# A minibinder against an Aneurinibacillus phage protein

The binder covered a surface of an Aneurinibacillus phage protein formed by helices near the N-terminus, neighbouring strands and their loops. The 90-residue minibinder faced it with helices 1 and 3.

Target sequence: MIDGLINGMDPYDYTLFQRAKIERRVKGDDKYNPKSKIEKIAEDVPCGIGNKTGTATAIRDGIGNVEVQQLYLMHTRFPDIKAGDIITVTGGGVVFGKYRAAPPYPVMDEKGVHHYEITLEVTNDA

Starting binder sequence: QNFYELYDEGQQLMKEFLRLLEKDELTKKDAKSFYRQLSRIVKRLKKLENQDVSEEEKKKIRYFISIVRLFRRAIRNEMIKKGYLSESDQ

The predicted pose of the binder on its target:
């Protein structure tokens, strides 16, 4: 951290161009129809997103088809993303996309976790 | 050029980019120019890192390089979303 040059400001925060809405599938409590439901975990979460290098991945299904999966990398200070969360990223009033989160990777500094990096997969749950 | 000067120059570029982006005044030409200028900052920082500087200063340089790289990636993403750049324009 550059304490003497940035009084109260970390330049990392300039990189958070986008906003994320984070939703999570949880168990419903209806005993007659206990389907899962979507719960909003957070919205307007500052984040940054970009393509992950080498991200087109062929995925073979059980019928012999090959699908190409595009991966993105998101970074944020927000600490409570879990694997499987549905993340909608917006910027400048435009929806960048809707994604499923991989397990967050903590990026550490001298004080602990500085931010998280989350691999994102485009999801069909539009 | 010392680390503080490069750091200040890089921050001013980032602030100006954000100002134009918030006002929806960011042109394709401007975005490319910001990307190139920040790339020059990275090159100068790497050169400074290879000089006889303290380990504490090297940590600051490496940190700021990582920040500028994240910012350049964000610029590229904005260009793609605005139609200034396609994903194949690496």
């Amino acid at each position: 951290m550059i304490d003497g040059l940035i009084n109260g400001m970390d330049p990392y925060d300039y990189t958070l161009f986008q906003r994320a809405k984070i939703e999570r599938r949880v168990k419903g409590d209806d005993k007659y129809n206990p389907k899962s439901k979507i719960e909003k975990i957070a919205e307007d979460v500052p984040c940054g997103i970009g393509n992950k290098t080498g991200t087109a991945t062929a995925i073979r299904d059980g019928i012999g088809n090959v699908e190409v999966q595009q991966l993105y990398l998101m970074h944020t200070r927000f600490p409570d993303i879990k694997a499987g969360d549905i993340i909608t990223v917006t910027g400048g009033g435009v929806v960048f996309g809707k994604y499923r989160a991989a397990p967050p990777y903590p990026v550490m500094d001298e004080k602990g976790v500085h931010h998280y990096e989350i691999t994102l997969e485009v999801t069909n749950d539009a | 050029q010392n680390f503080y000067e490069l750091y200040d120059e890089g921050q001013q570029l980032m602030k100006e980019f954000l100002r134009l982006l918030e006002k929806d005044e960011l042109t394709k030409k401007d975005a490319k120019s910001f990307y190139r200028q920040l790339s020059r900052i990275v090159k100068r920082l790497k050169k400074l890192e290879n000089q006889d500087v303290s380990e504490e200063e090297k940590k600051k340089i490496r940190y700021f390089i990582s920040i500028v790289r994240l910012f350049r990636r964000a610029i590229r993403n904005e260009m793609i979303k605005k139609g200034y750049l396609s994903e194949s324009d690496q």

All structures and binding effects here were computed, not measured. Every mutation was made in the binder, and each variant was compared with its parent, the best design up to that point.

## 1. Arginine 73 to lysine

In the arginine 73 to lysine variant, the predicted hold on the target was much weaker. Arg73, on helix 3, had lain against target Gly50, whereas the variant could not be placed reliably. Both residues are positive, so arginine's broad, flat end may have mattered more than its charge.

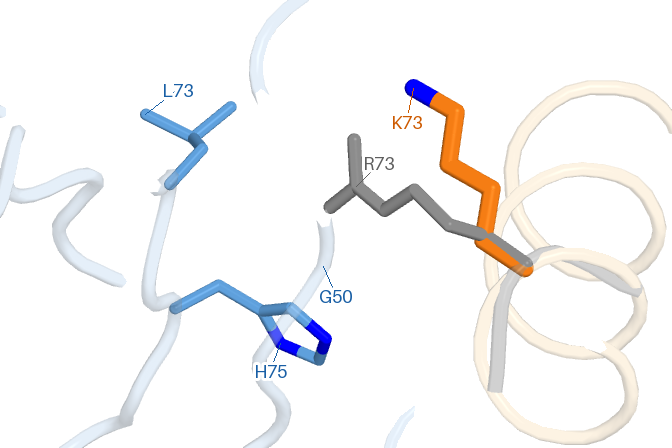
Arginine 73 to lysine on the parent's pose, with the old side chain gray, the new one orange and target Gly50, Leu73 and His75 blue. Throughout, dashed lines are the polar contacts of just the one model drawn; the text counts only contacts that most of the models share.

## 2. Phenylalanine 71 to serine and glutamate 87 to glutamine

Changing phenylalanine 71 to serine and glutamate 87 to glutamine gave a far weaker predicted binder, with no dependable pose. Phe71 had nestled against target Tyr14, Thr15 and Phe17, while Glu87, in a loop, only grazed target Tyr72. Losing the ring was the likelier cause, though neither mutation was tested alone.

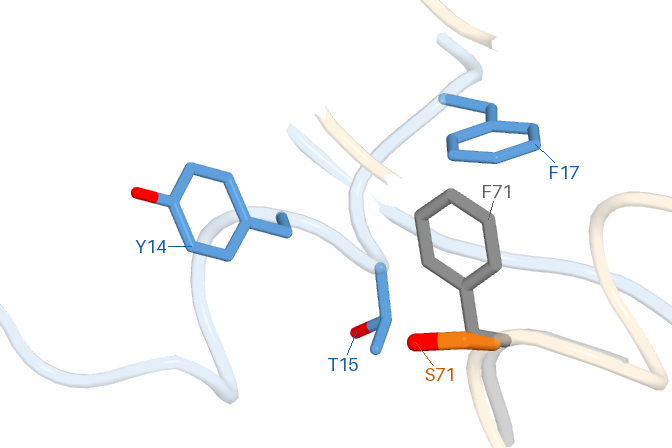
Phenylalanine 71 to serine, overlaid on the parent's pose beside target Tyr14, Thr15 and Phe17.

## 3. Leucine 70 to glutamate

With leucine 70 changed to glutamate, the hold was expected to loosen. Leu70 had fitted against target Tyr12, Thr15 and His75, and the variant's position was uncertain. A carboxylate was probably costly to bury in a space that suited leucine.

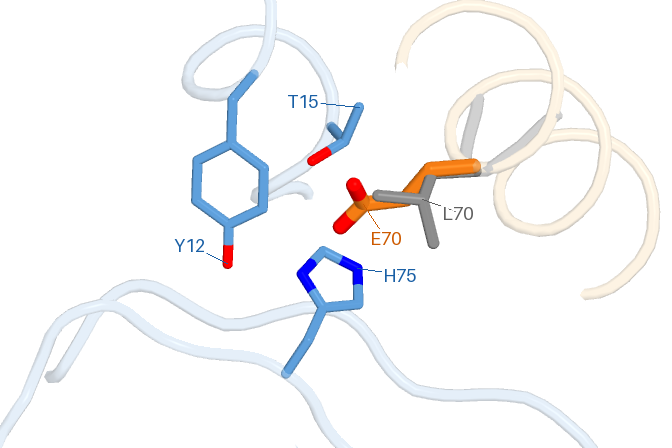
Leucine 70 to glutamate, overlaid on the parent's pose beside target Tyr12, Thr15 and His75.

## 4. Alanine 74 to asparagine

In the alanine 74 to asparagine variant, the modelled hold was stronger. Ala74 had only touched target Phe17. Asn74 kept that contact and hydrogen-bonded to the backbone of target Thr15, suggesting that a short amide could satisfy a polar group beyond alanine's reach. This variant became the parent.

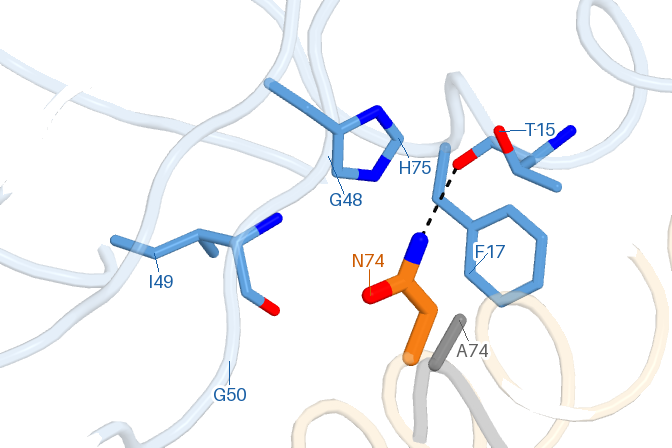
Alanine 74 to asparagine, with target Thr15, Phe17, Gly48 and His75.

## 5. Leucine 18 to phenylalanine and leucine 70 to alanine

Changing leucine 18 to phenylalanine and leucine 70 to alanine made a much poorer predicted binder, without a trustworthy pose. Leu18, on helix 1, had met target Tyr14 and Phe17, and Leu70 had met target Tyr12, Thr15 and His75. Crowding at 18, a cavity at 70, or both could have been responsible.

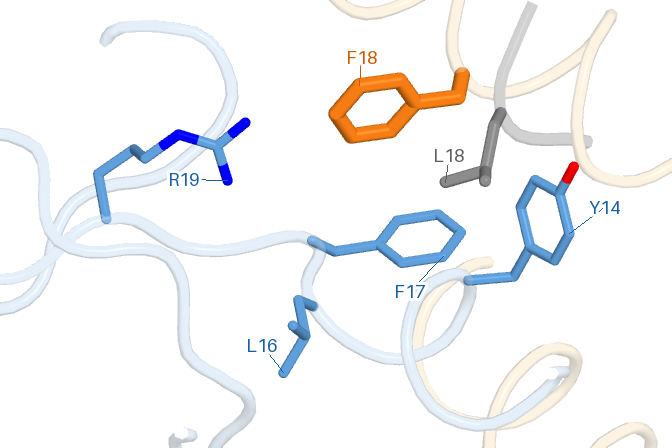
Leucine 18 to phenylalanine, with target Tyr14 and Phe17.

## 6. Glutamate 78 to asparagine

With glutamate 78 changed to asparagine, the hold was predicted to tighten. Glu78 had touched target Phe17 and Phe96 and hydrogen-bonded to target Gln18; Asn78 retained only the Phe96 contact. However, binder Leu21 now reached target Gly92, and binder Asn74 reached target Gly48. A shorter, neutral residue may have let the helices settle closer. The mutation was carried forward.

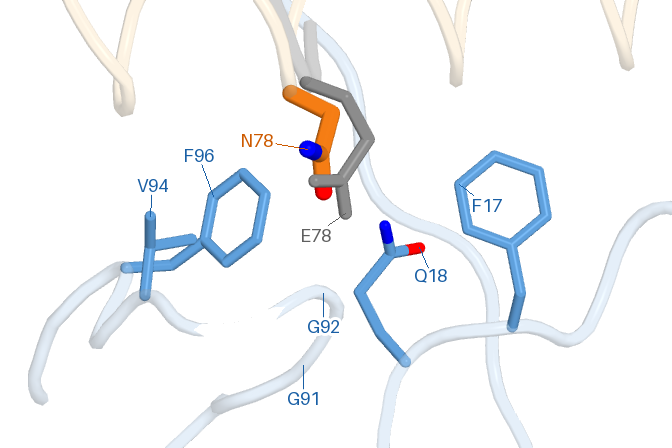
Glutamate 78 to asparagine, with target Phe17, Gln18 and Phe96.

## 7. Lysine 81 to histidine

In the lysine 81 to histidine variant, the computed hold was about the same. Lys81 had lain along target Val94 and Phe96 and hydrogen-bonded to the latter's backbone. His81 kept only the packing on Phe96, so the other contacts appeared dispensable. The parent was retained.

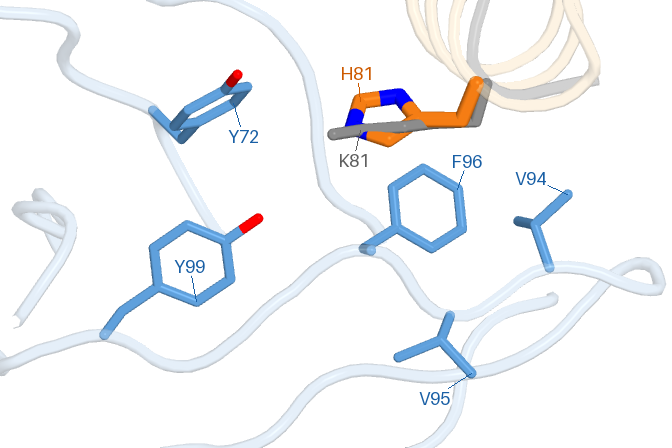
Lysine 81 to histidine, with target Tyr72, Val94 and Phe96.

## 8. Leucine 21 to isoleucine

Changing leucine 21 to isoleucine gave a comparably effective predicted binder and was not adopted. Both side chains reached from helix 1 to target Phe17 and Gly92, where hydrophobic bulk apparently mattered more than branching.

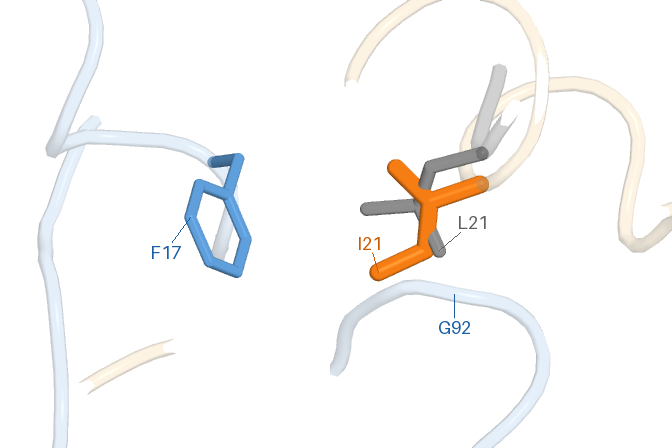
Leucine 21 to isoleucine, with target Phe17 and Gly92.

## 9. Leucine 70 to phenylalanine and lysine 81 to histidine

With leucine 70 changed to phenylalanine and lysine 81 to histidine, the hold was expected to loosen. Phe70 kept target Thr15 but lost Tyr12 and His75, and binder Asn74 lost a hydrogen bond to that histidine. His81 touched target Val94 and Phe96 without lysine's backbone bond. Since His81 alone had been neutral, a poorly fitting ring at 70 was the likely cause.

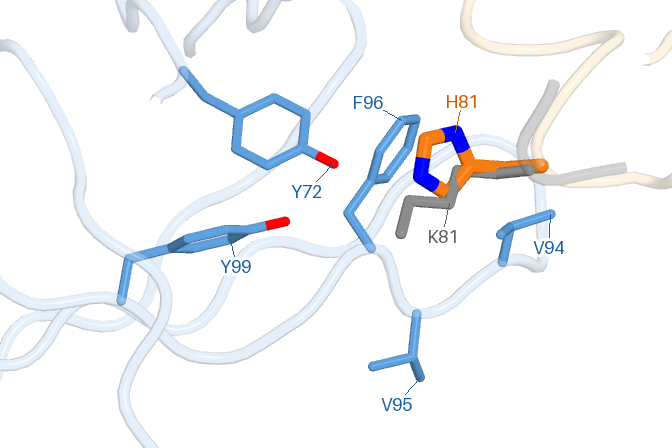
Lysine 81 to histidine in the double variant, with target Val94 and Phe96.

## 10. Glutamate 22 to isoleucine and phenylalanine 71 to lysine

In the variant with glutamate 22 to isoleucine and phenylalanine 71 to lysine, the predicted hold was far weaker, and no reliable pose emerged. Glu22 had made no consistent target contact, whereas Phe71 had sat against target Tyr14, Thr15 and Phe17. As with serine, removing the ring probably disrupted this aromatic cluster, although the mutations were not separated.

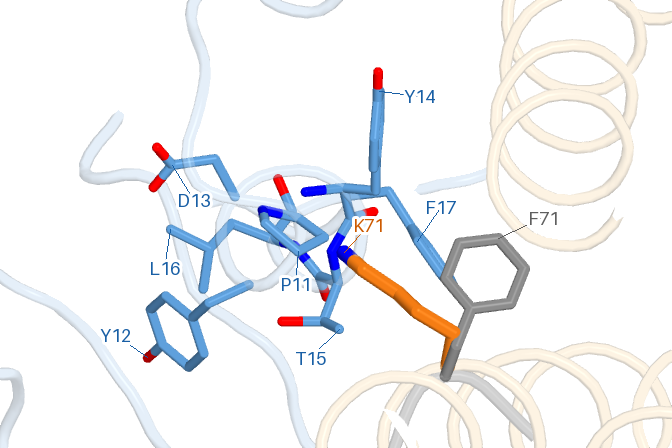
Phenylalanine 71 to lysine, overlaid on the parent's pose beside target Tyr14, Thr15 and Phe17.

## 11. Arginine 73 to phenylalanine

Changing arginine 73 to phenylalanine gave a binder predicted to match the parent, which stayed. Phe73 covered target Gly50, as arginine had, and also touched Asn51. Binder Asn74 gained target Ile49 but lost its bond to target His75, while binder Asn77 bonded to the target Gly50 backbone. Together with the lysine result, this suggested that a flat group suited the exposed backbone at glycine.

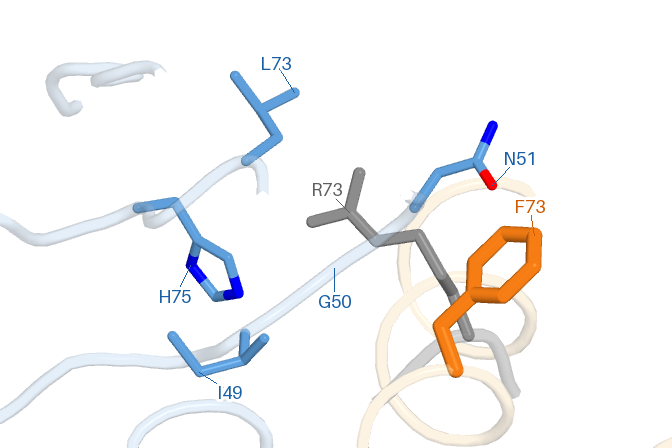
Arginine 73 to phenylalanine, with target Gly50, Asn51 and His75.

## 12. Isoleucine 67 to tryptophan

With isoleucine 67 changed to tryptophan, the modelled hold stayed about level, so the parent was kept. Trp67 preserved the packing on target Pro11 and Tyr12 and extended to His114 and His115. Binder Ile75 also met target Phe17, but binder Tyr7, Asn74 and Lys81 lost contacts, perhaps cancelling the gains.

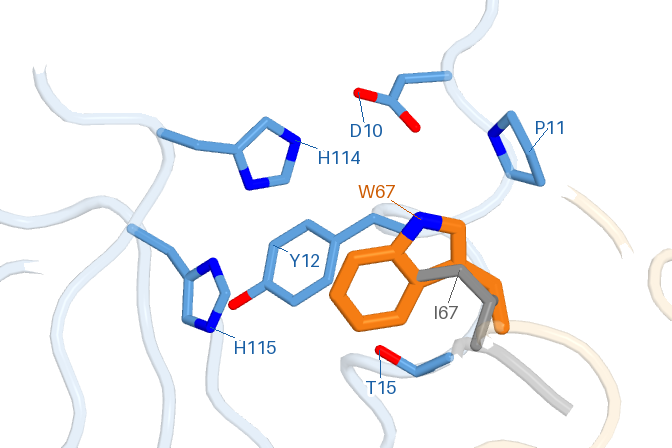
Isoleucine 67 to tryptophan, with target Pro11, Tyr12, His114 and His115.

## 13. Glutamine 11 to isoleucine and asparagine 77 to glutamate

In the variant with glutamine 11 to isoleucine and asparagine 77 to glutamate, the predicted hold was stronger. Ile11 met target Tyr14 as glutamine had, but with a more hydrophobic surface. Glu77 still touched target Gly50 and Phe96, while its backbone partner on the target switched from Ile49 to Asn51. Either change might have outweighed the loss of binder Tyr7's contact with target Pro11 and binder Lys81's bond to target Phe96. Both were carried forward.

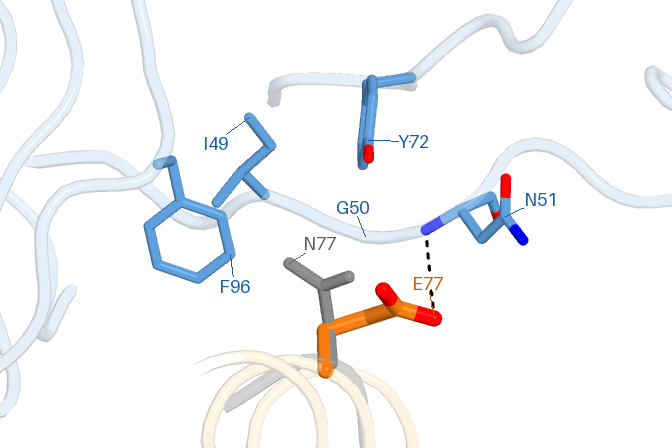
Asparagine 77 to glutamate, with target Ile49, Gly50, Asn51 and Phe96.

## 14. Phenylalanine 64 to methionine

Changing phenylalanine 64 to methionine gave a similarly effective predicted binder and was not kept. Phe64 had rested on target Pro11, which Met64 only brushed, so that packing seemed to contribute little.

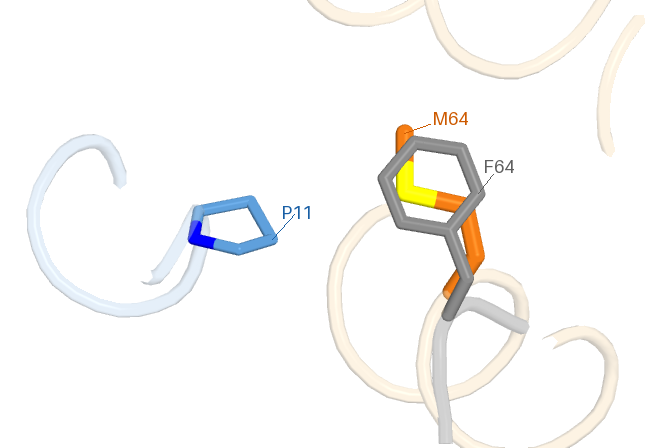
Phenylalanine 64 to methionine, with target Pro11.

## 15. Tyrosine 63 to tryptophan

With tyrosine 63 changed to tryptophan, the hold was expected to stay much the same, and the parent remained. Trp63 kept the packing on target Pro11 but lost tyrosine's hydrogen bonds to target Asp10 and His114. Binder Tyr7 regained target Pro11, while binder Lys81 left target Val94. The hydroxyl's bonds were apparently replaceable.

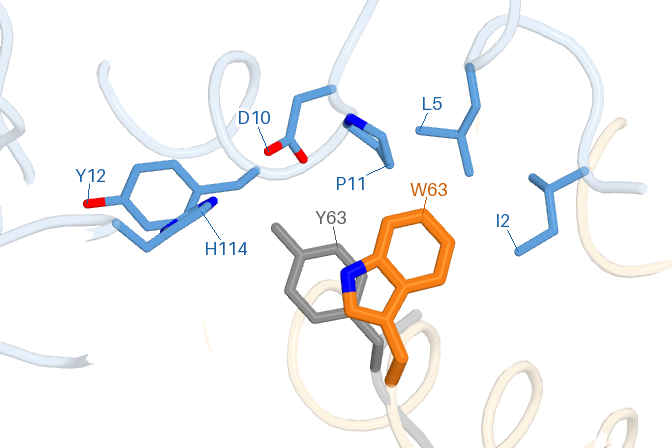
Tyrosine 63 to tryptophan, with target Asp10, Pro11 and His114.

## 16. Methionine 14 to phenylalanine and lysine 82 to leucine

In the variant with methionine 14 to phenylalanine and lysine 82 to leucine, the computed hold was much weaker, with no credible pose. Binder Met14 had touched target Tyr14, and Lys82 had touched target Val94. Each replacement made a flexible chain stiffer or branched, and either could have fitted badly.

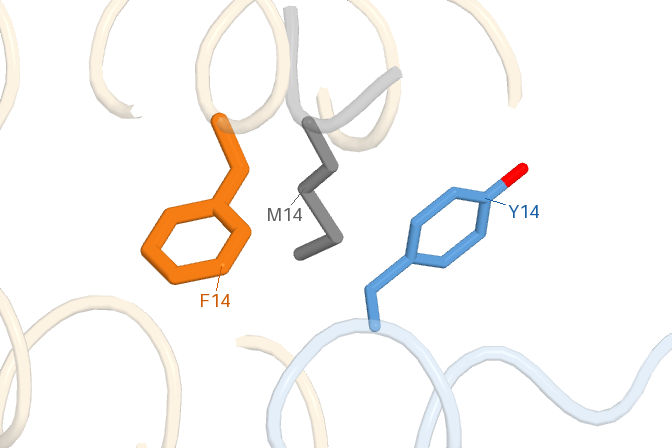
Methionine 14 to phenylalanine, with target Tyr14.

## 17. Tyrosine 7 to histidine

Changing tyrosine 7 to histidine gave a binder predicted to equal the parent, which was retained. Both rings leaned on target Ile6, and the smaller one apparently sufficed at this edge of the interface.

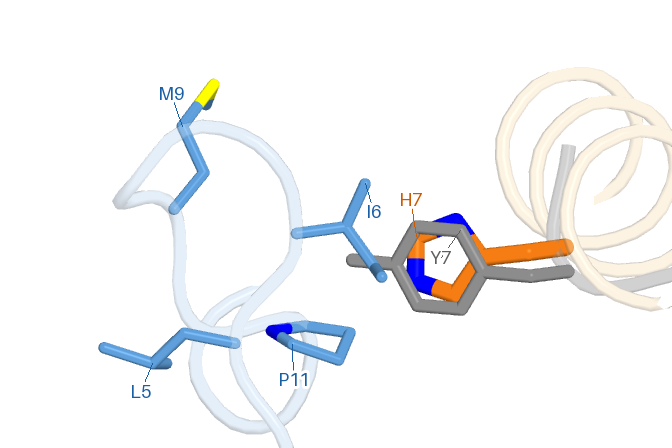
Tyrosine 7 to histidine, with target Leu5, Ile6 and Pro11.

## 18. Lysine 82 to methionine

With lysine 82 changed to methionine, the hold was predicted to tighten. Met82 lay against target Val94, as lysine had. Binder Lys81 lost its contact with that valine, while binder Asn78 gained a hydrogen bond to the target Gly91 backbone. An uncharged, unbranched chain plausibly suited this hydrophobic spot. This variant became the parent.

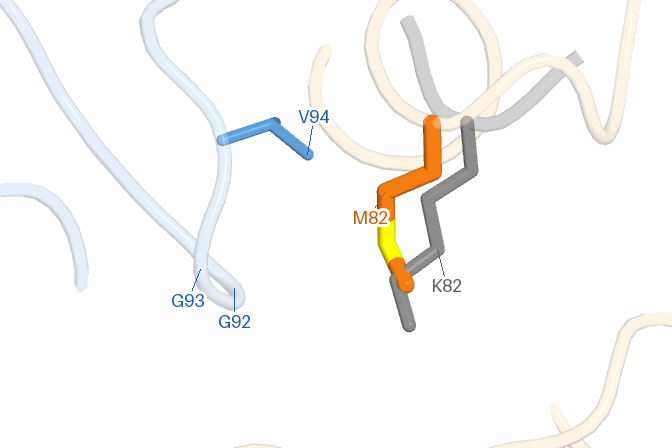
Lysine 82 to methionine, with target Gly92, Gly93 and Val94.

## 19. Phenylalanine 3 to leucine and tyrosine 4 to phenylalanine

In the variant with phenylalanine 3 to leucine and tyrosine 4 to phenylalanine, the predicted hold was essentially unchanged, and neither mutation was kept. Leu3 lost the packing on target Ile6, which Phe4 grazed where Tyr4 had made no lasting contact. The start of helix 1 seemed peripheral.

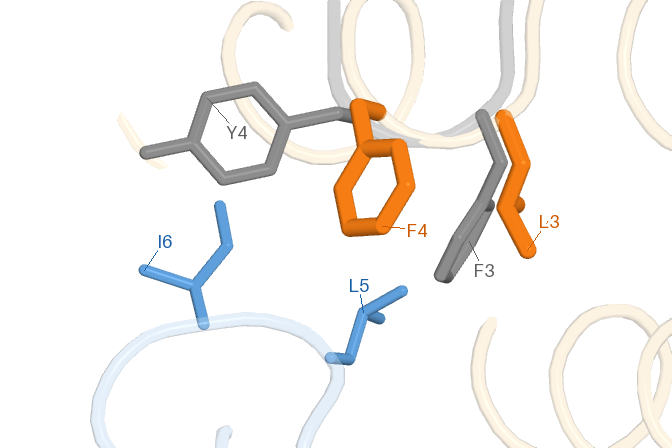
Phenylalanine 3 to leucine and tyrosine 4 to phenylalanine, with target Leu5 and Ile6.

## The resulting design

The best design came from variant 18 and carried Ile11, Asn74, Glu77, Asn78 and Met82. It was predicted to bind far better than the starting design, with a confidently modelled interface.

Final binder sequence: QNFYELYDEGIQLMKEFLRLLEKDELTKKDAKSFYRQLSRIVKRLKKLENQDVSEEEKKKIRYFISIVRLFRRNIRENMIKMGYLSESDQ

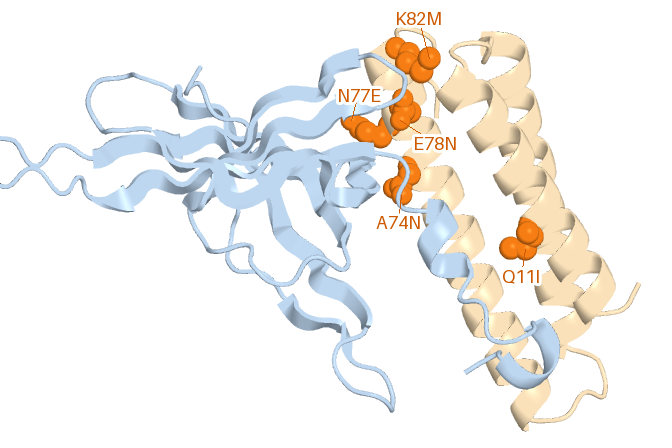
The final complex, with the target pale blue, the binder pale orange and the side chains that differed from the start as orange spheres.

## What the target wants from a binder

The predictions favored a hydrophobic core around target Tyr12, Tyr14, Thr15 and Phe17, built on binder Leu70 and Phe71 and flanked by Ile11, Met14, Leu18 and Leu21. Binder position 73 did best with a flat group, arginine or phenylalanine, over target Gly50.

Further along helix 3, they favored side chains able to bond to the target's backbone: Asn74 to target Thr15, Glu77 to target Asn51 and Asn78 to target Gly91, although Glu77 was only tested together with Ile11. Methionine at 82 suited target Val94. Binder positions 3, 4, 7, 21, 63, 64, 67 and 81 tolerated the replacements tried without a predicted gain.

The predictions argued against lysine at 73 and glutamate at 70. From paired mutations, they also cautioned against shrinking or enlarging Leu70, making position 71 polar, or placing phenylalanine at 14 or 18.